# A nanobody against a T9SS type A sorting domain from Aureispira

The target was a T9SS type A sorting domain-containing protein from an unclassified Aureispira, and the sequence used may represent just one domain of it. The binder was a nanobody, numbered here sequentially along its chain rather than by an antibody convention.

Target sequence: MMDLSYELPEGLEKGQLVVTSTTGARMTQVALRNNVGQLTLNTKEWVSGIYFATLFCEGQEAKVFKIVIQK

Starting nanobody: QVQLQESGGGLVQAGGSLRLSCAASRSISSFFKMNWYRQPPGMQRELVATIFGDGTTYYADSVKGRFTISRDRARNTVYLQMNSLKPEDTGVYYCNAKEDDPDSDEPKEYWGQGTQVTVSS

Co-folded model of the target and the binder:
């Protein structure tokens, strides 16, 4: 399990988080419904490695960040 | 060391279509996503469309239903088909690709030089 904290820009309350492997294979996709929040990702089936989270908000890429899974 | 080269821009009347191409200097398989951005005159650069490595796509609301991002992995090329063009679509369109940078918490990022799209009313 992995907890993520997030904040959408400009007081916006809707977003989408897409997490992929380094080759762009989709691991998960989560709708975000609050300006600021936390979510928990179930990473039990993820192998050790590097992943990227892309946060979309109002059709824009608000943030991209690296996730490291080490088991 | 990746070069991205856009082509296909030009002048078109409202309602017309253009297809942009972005050719990469090597295999695009290492990119977890590739994007098209645009910069309207006097405004900030904004995301237009995304294609992830698995082929999944995402679009800005302003272009959804009119623009289509696609790719040809054999040719290391990403496309943007732009239909039903409006004057508001005027701007410089940039190709962008992101891949892992093992030395950084930030992805490595590559940009093309841009191609001008001008939509007249």
């Amino acid at each position: 399990m992995m907890d993520l904290s997030y904040e959408l820009p400009e007081g916006l309350e809707k977003g989408q988080l897409v997490v992929t492997s380094t080759t762009g294979a989709r691991m998960t996709q989560v709708a975000l419904r609050n300006n600021v929040g936390q979510l928990t990702l179930n990473t039990k089936e993820w192998v050790s490695g590097i992943y990227f989270a892309t946060l979309f908000c109002e059709g824009q890429e608000a943030k991209v960040f690296k996730i490291v899974i080490q088991k | 060391q990746v070069q991205l080269q856009e082509s296909g821009g030009g002048l078109v009347q409202a309602g017309g279509s253009l297809r942009l191409s972005c050719a990469a200097s090597r295999s695009i398989s290492s990119f977890f996503k590739m994007n098209w951005y645009r910069q309207p005159p006097g405004m900030q650069r904004e995301l237009v469309a995304t294609i992830f490595g698995d082929g999944t796509t995402y679009y800005a609301d302003s272009v959804k239903g009119r623009f289509t991002i696609s790719r040809d992995r054999a040719r290391n090329t990403v496309y943007l088909q732009m239909n039903s063009l409006k004057p508001e679509d005027t701007g410089v369109y940039y190709c962008n690709a992101k891949e892992d940078d093992p030395d950084s918490d930030e992805p490595k990022e590559y940009w093309g030089q841009g191609t001008q799209v001008t939509v007249s009313s």

The site lay on the target's strands, which displayed V18, T20, I50, F52, T54, F56, V64 and K66, and on its loops from S21 to R26 and from E58 to A62. All structures and binding effects described here came from computer prediction, not laboratory measurement.

Each mutant was made from the reference, meaning the best design up to that point, and compared with it. Mutations always refer to the nanobody.

## The CDR3 edge and the CDR2 loop

The first mutation was D105E in CDR3, where the aspartate only grazed the target's K66. In the model, it seemed inconsequential for binding, and the starting design remained the reference. The glutamate kept the same charge and the same faint contact, so its extra length apparently offered nothing.

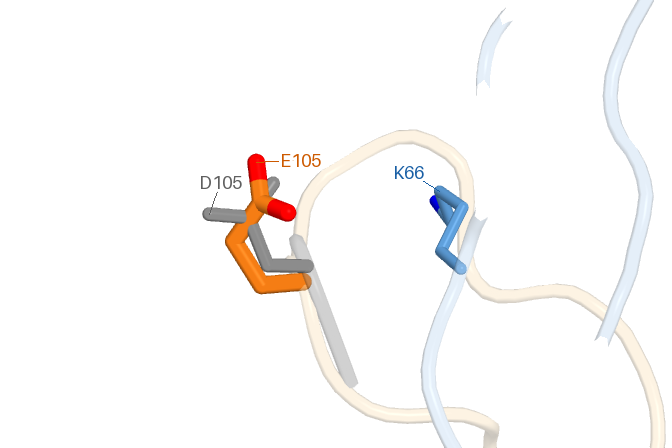
D105E beside the target's K66, with the old side chain in gray, the new one in orange and target residues in blue. In every panel, a dashed line is a polar contact in that particular model; a bond that most other predictions lack is treated as absent in the text.

G53N added a side chain in CDR2, where the glycine lay lightly against the target's T23 and G24. For this mutant, predicted affinity declined sharply. No reliable placement on the target emerged. Glycine takes little room and allows unusual backbone angles, and either property may have mattered this close to the target's loop.

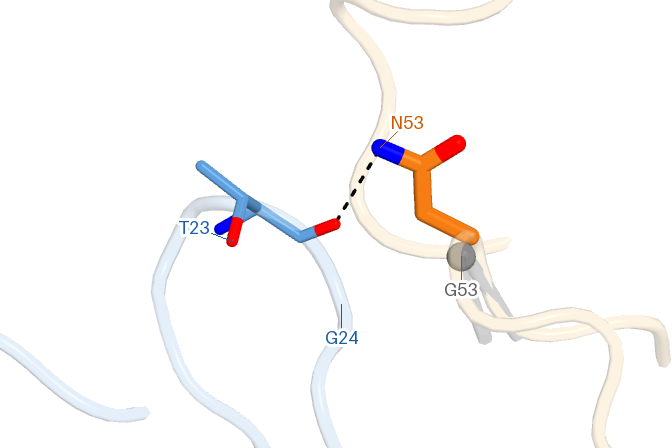
G53N with the target's T23 and G24.

F52N replaced the neighboring CDR2 phenylalanine, which rested on the target's V18, T20, T54 and F56. Upon this mutation, the complex was predicted to form much less readily. Its arrangement became uncertain. A small polar amide was probably a poor substitute for a broad ring covering valine, threonine methyl groups and another aromatic side chain.

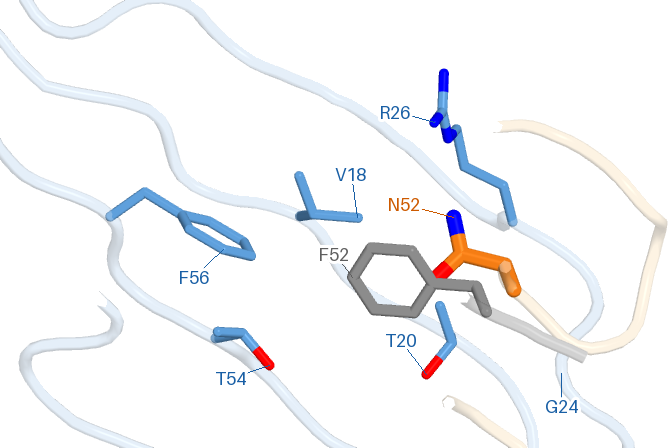
F52N with the target's V18, T20, T54 and F56.

## The CDR loops across the strand face

F32V/D101K changed two loops. In CDR1, F32 packed against the target's T22, F52 and V64, while D101 in CDR3 made a backbone hydrogen bond to the target's K66. The pair appeared strongly unfavorable to predicted binding. The model could not place the mutant with confidence. Valine may have left a gap, and the new lysine may have been repelled by K66, but the two effects could not be separated.

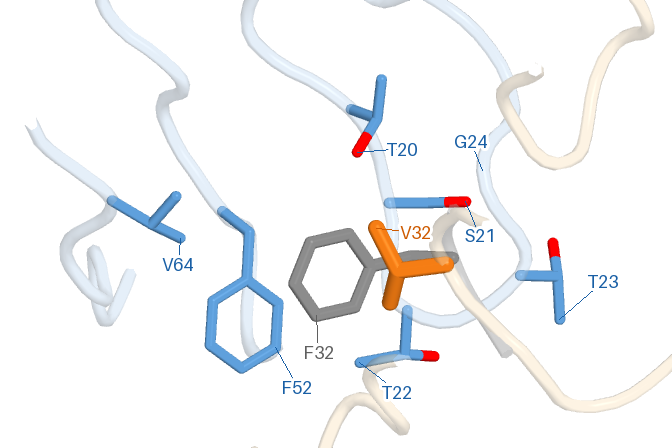
F32V laid onto the earlier design's pose, with the target's T22, F52 and V64.

D54Y/D100L removed two aspartates. D54 in CDR2 lay against the target's G24 and A25 and hydrogen-bonded to the backbone of G24 and R26. D100 in CDR3 touched the target's T22 and F52 and formed a salt bridge with its K66. Computed affinity fell steeply for this mutant. There was no dependable structure to inspect. Tyrosine might have fitted the target's loop badly, or the salt bridge might have been missed; this mutant alone could not say.

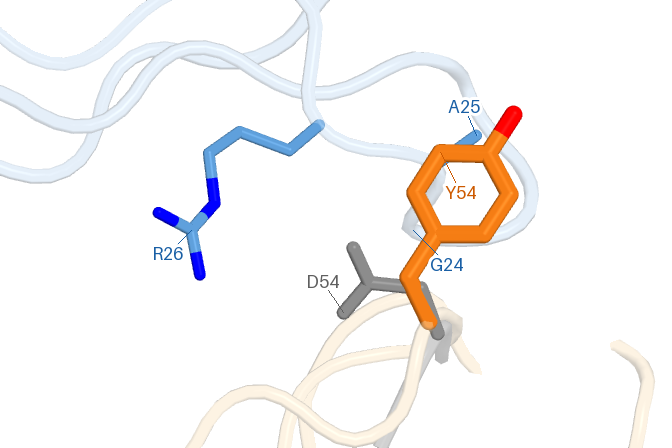
D54Y laid onto the earlier design's pose, with the target's G24, A25 and R26.

G53P returned to the glycine beside the target's T23 and G24. With proline there, the modelled complex formed less readily. The proline packed against G24, but the nanobody's F32, F52 and D54 lost their contacts with the target's T22, T54 and A25, respectively. Together with G53N, this suggested that a side chain at position 53 disturbed the seating of its neighbors.

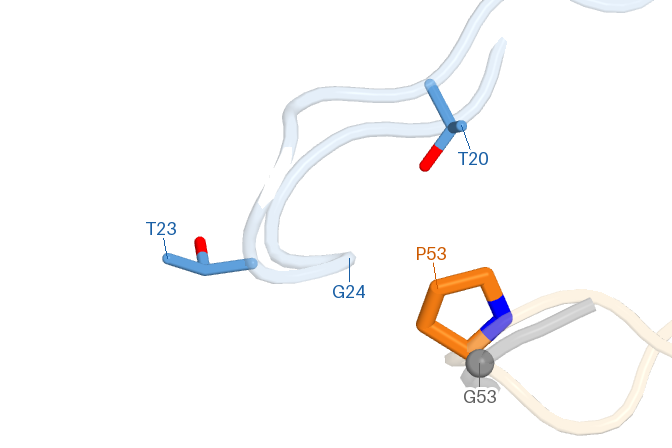
G53P with the target's T20, T23 and G24.

F32L altered only the CDR1 ring that spanned the target's T22, F52 and V64. It seemed highly unfavorable to binding in the prediction. Of those partners, leucine retained just F52. The nanobody's K33 lost its salt bridge to the target's E61, and its L47 came away from the target's Q60. Its Y37 and P107 gained packing, while its D61 approached the like-charged target E58. Hydrophobicity alone was apparently insufficient, and the reach of the ring probably mattered.

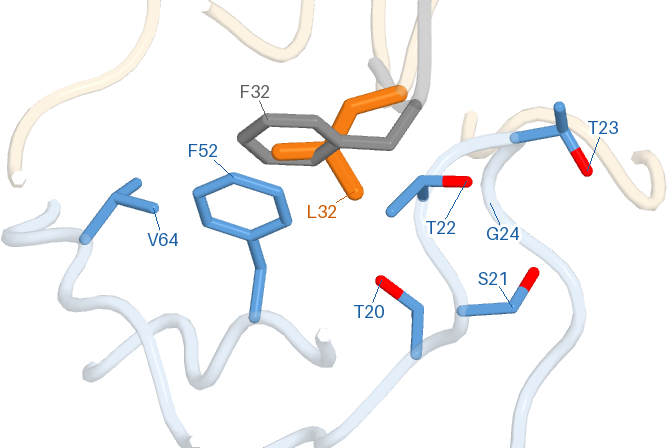
F32L with the target's T22, F52 and V64.

F52V/Y58T replaced two CDR2 aromatics: F52, over the target's V18, T20, T54 and F56, and Y58, against the target's F56 and G59. Predicted affinity dropped heavily. The mutant had no convincing bound arrangement. Both replacements were short and branched, which plausibly uncovered much of the surface around the target's F56, though neither could be blamed individually.

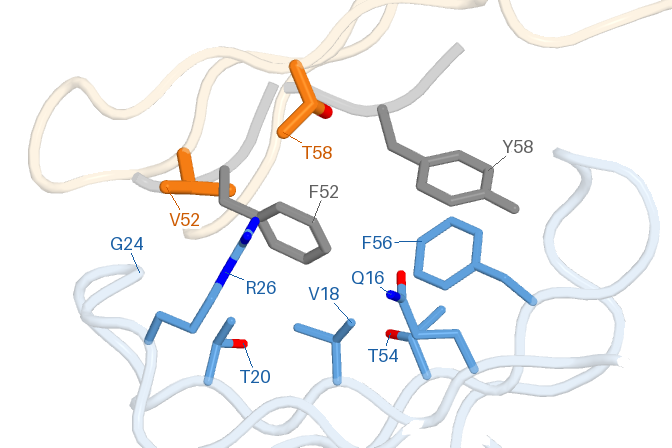
F52V/Y58T with the target's Q16, V18, T20 and F56.

S30E/T50A changed a CDR1 serine that brushed the target's T22 and a CDR2 threonine that packed against the target's F56. The complex was then expected to form less readily. E30 remained a marginal contact and A50 had no consistent partner, although the nanobody's P107 gained packing on the target's V64. Reduced coverage of F56 was a reasonable explanation, but a cost from the added charge could not be excluded.

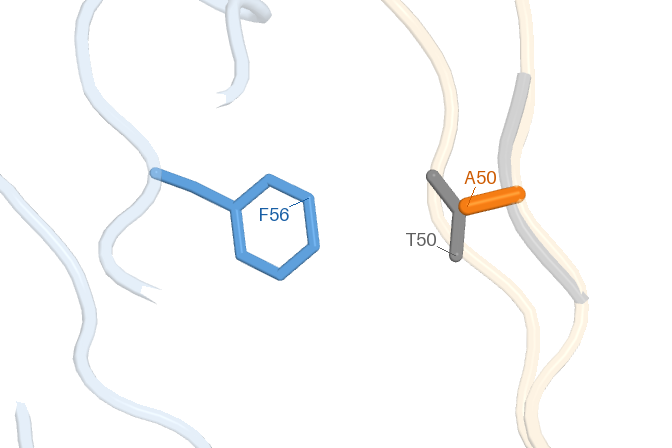
T50A with the target's F56.

## The rim of the site and the neighboring CDR1 contact

S104R changed a CDR3 residue that made a backbone hydrogen bond to the target's K66. The mutation appeared to be of no consequence for predicted binding, and the starting design was still the reference. Arginine preserved the bond, as might be expected of an interaction that did not rely on the side chain.

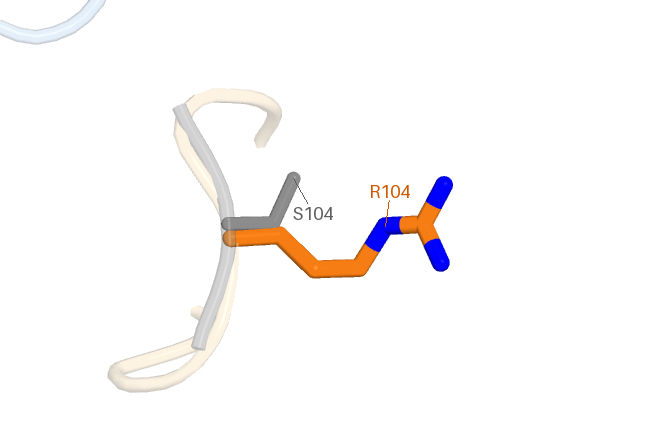
S104R, with no target residue near enough to be drawn.

T56S/D100L combined mutations on two sides of the site. T56 in CDR2 made only glancing contact with the target's R26, while D100 touched the target's T22 and F52 and paired with its K66. For this mutant, predicted affinity improved, and it became the reference. S56 hydrogen-bonded to R26, and L100 gave up the salt bridge but packed against the target's I50 as well as T22 and F52. Leucine plausibly suited this largely nonpolar patch better than a carboxylate, though either mutation could have supplied the gain.

The interface also shifted. The nanobody's F32 reached the target's T23, and its Y37 packed on the target's E61 and hydrogen-bonded to the backbone of A62. Its K33 lost the salt bridge to E61, and its L47 lost its earlier contacts with the target's Q60. Since leucine was accommodated here, D54Y became the likelier cause of the poor D54Y/D100L prediction.

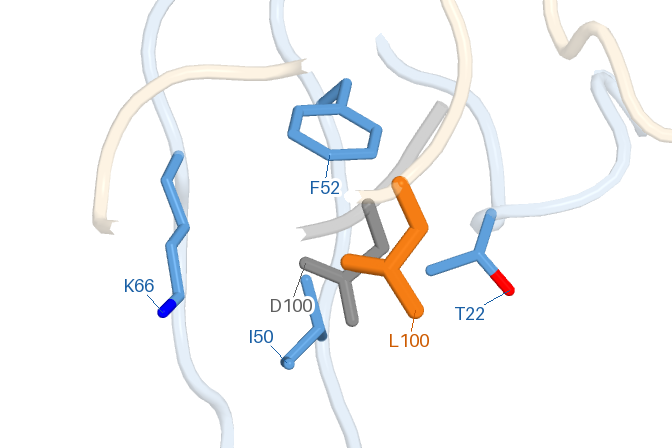
D100L with the target's T22, I50, F52 and K66.

K33M changed the CDR1 lysine, which now packed against the target's T54 without a salt bridge. Upon this mutation, the complex was predicted to form more readily, and K33M was carried forward in the reference. Methionine touched the target's T54, F56 and V64 only lightly, so added packing hardly explained the result. The benefit more likely came from removing an unpaired charge from nonpolar surroundings while keeping a long, flexible side chain.

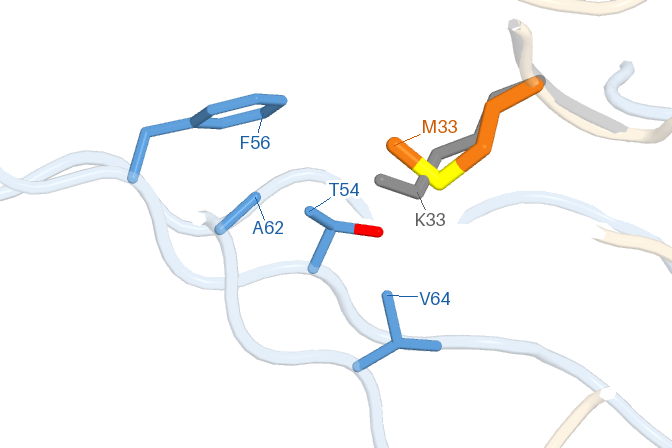
K33M with the target's T54, F56, A62 and V64.

## CDR3 near the target's K66 and the flanks of CDR2

D105E/P107A changed two CDR3 residues. In the current reference, D105 formed a salt bridge with the target's K66, and P107 lay against the target's V64. The pair seemed to make no real difference to modelled binding and was not kept. E105 only skimmed K66, and A107 packed against the target's F52 instead of V64. This stretch of the loop apparently tolerated some rearrangement.

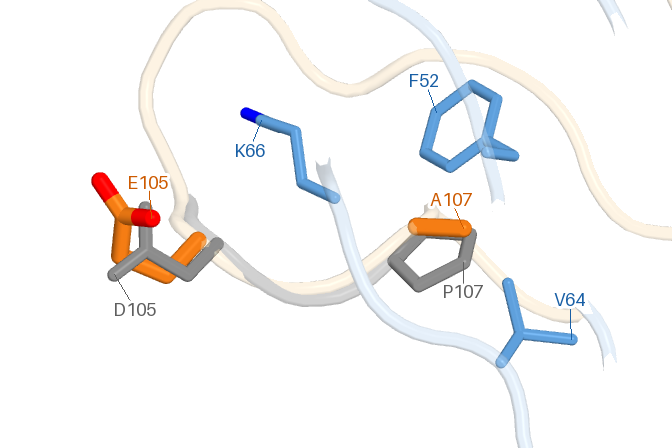
P107A/D105E with the target's F52, V64 and K66.

Y58G/D105S removed the CDR2 tyrosine, by now packed on the target's Q16 and F56, along with the aspartate paired with the target's K66. Computed affinity declined greatly. G58 had no stable contact, and S105 scarcely reached K66. The nanobody's M33 packed more closely on the target's T54 and F56, but framework residues Q44, R45 and L47 lost interactions with the target's G59, E61 and Q60, respectively. Because the preceding mutant had lost the same salt bridge without evident cost, the missing ring was the stronger suspect.

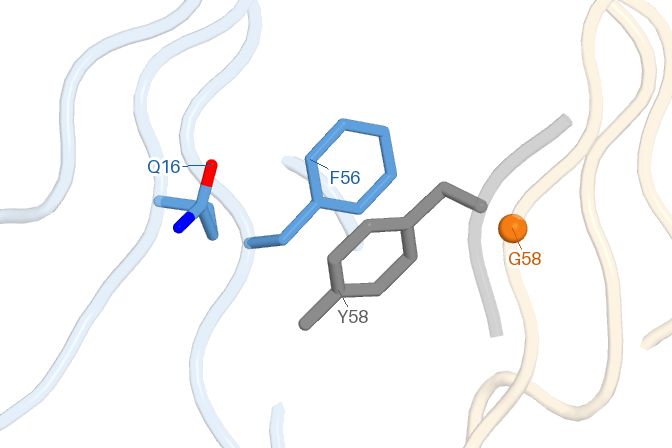
Y58G with the target's Q16 and F56.

D105E was next tested alone, at the aspartate bridging to the target's K66. The complex was predicted to form about as readily as before, leaving the reference unchanged. Glutamate again made only slight contact with K66, which suggested that this salt bridge contributed little overall.

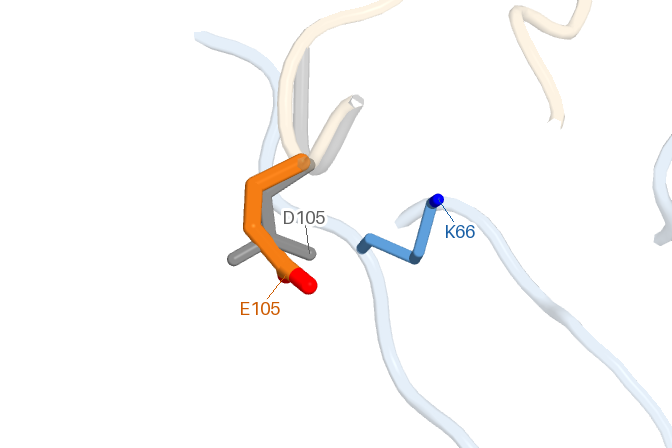
D105E with the target's K66.

F52L/D54Q changed the CDR2 ring over the target's V18, T20 and F56, and the aspartate lying against its loop from G24 to R26. The combination appeared very unfavorable to predicted binding. L52 retained only T20. Q54 kept the contacts with G24 and A25 and added hydrogen bonds to the target's T23, but lost the bond to the R26 backbone. The nanobody's M33 gained packing, while its F32, Q44 and R45 lost contacts. The new hydrogen bonds evidently did not compensate. Reduced coverage at position 52 fitted the earlier asparagine and valine results, although D54Q may have shared the cost.

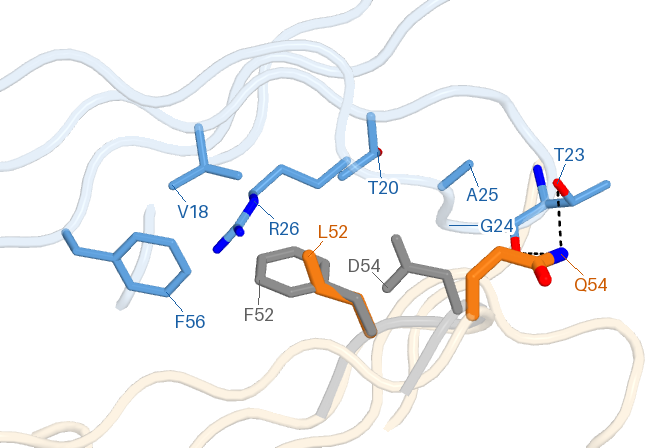
D54Q/F52L with the target's V18, T20, T23, G24, R26 and F56.

G55D/D105E changed a CDR2 glycine with no persistent target contact and the aspartate paired with the target's K66. Predicted affinity held steady, and the reference stayed. D55 found no partner, and E105 was again at the margin of K66. Unlike position 53, this glycine position seemed to have room for a side chain.

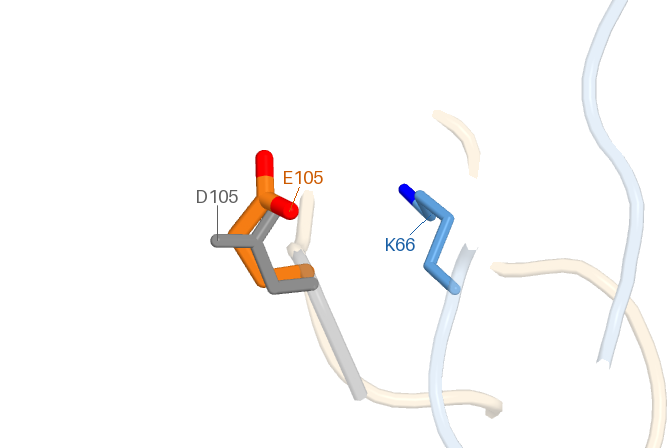
D105E, from the G55D/D105E mutant, with the target's K66.

D105E/E109Q changed the same salt-bridging aspartate and a CDR3 glutamate that had no regular contact with the target. The modelled complex formed about as readily, and neither mutation was retained. E105 barely reached the target's K66 and Q109 remained off the interface, where its charge probably mattered little.

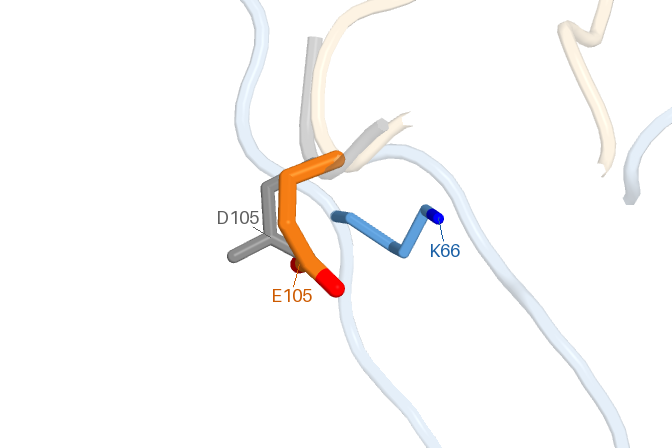
D105E, from the D105E/E109Q mutant, with the target's K66.

## The whole interface

The best design carried K33M/T56S/D100L. It was predicted to bind far better than the starting nanobody, and its interface was modelled with confidence.

Final nanobody: QVQLQESGGGLVQAGGSLRLSCAASRSISSFFMMNWYRQPPGMQRELVATIFGDGSTYYADSVKGRFTISRDRARNTVYLQMNSLKPEDTGVYYCNAKELDPDSDEPKEYWGQGTQVTVSS

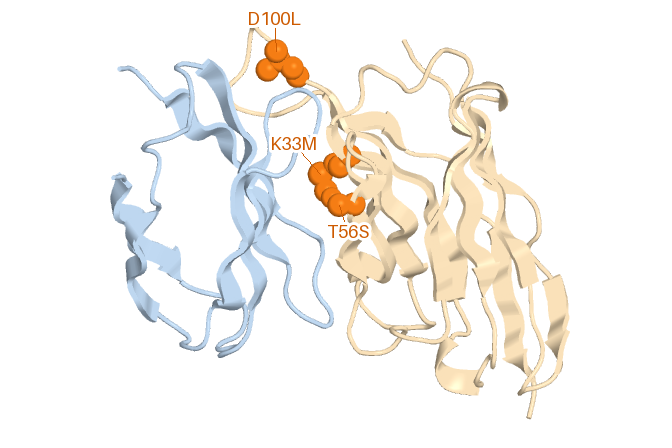
The final complex, with the target in pale blue, the nanobody in pale orange and side chains that differ from the start as orange spheres.

The predictions favored broad aromatic coverage of the target's strand face. That meant keeping the nanobody's F32 over the target's T23, F52 and V64, and its F52 over the target's V18, T20 and F56. On evidence from paired mutations only, they also favored keeping the nanobody's Y58 and T50 against the target's F56.

Nonpolar side chains were preferred beside that core: methionine at nanobody position 33 and, in combination with T56S, leucine at position 100 against the target's I50 and F52. Along the target's loop from T23 to R26, the favored nanobody residues were small or polar, namely G53, D54 and S56. Framework residues Y37, Q44 to L47, D61 and S62 met the target's loop from E58 to A62 but were never mutated, so their preferences remained unknown.

The tested changes at nanobody positions 55, 104, 107 and 109, and glutamate at 105, made little predicted difference. What the predictions argued against was shrinking the aromatic residues, adding a side chain at position 53, or leaving an unpaired charge over the target's nonpolar face.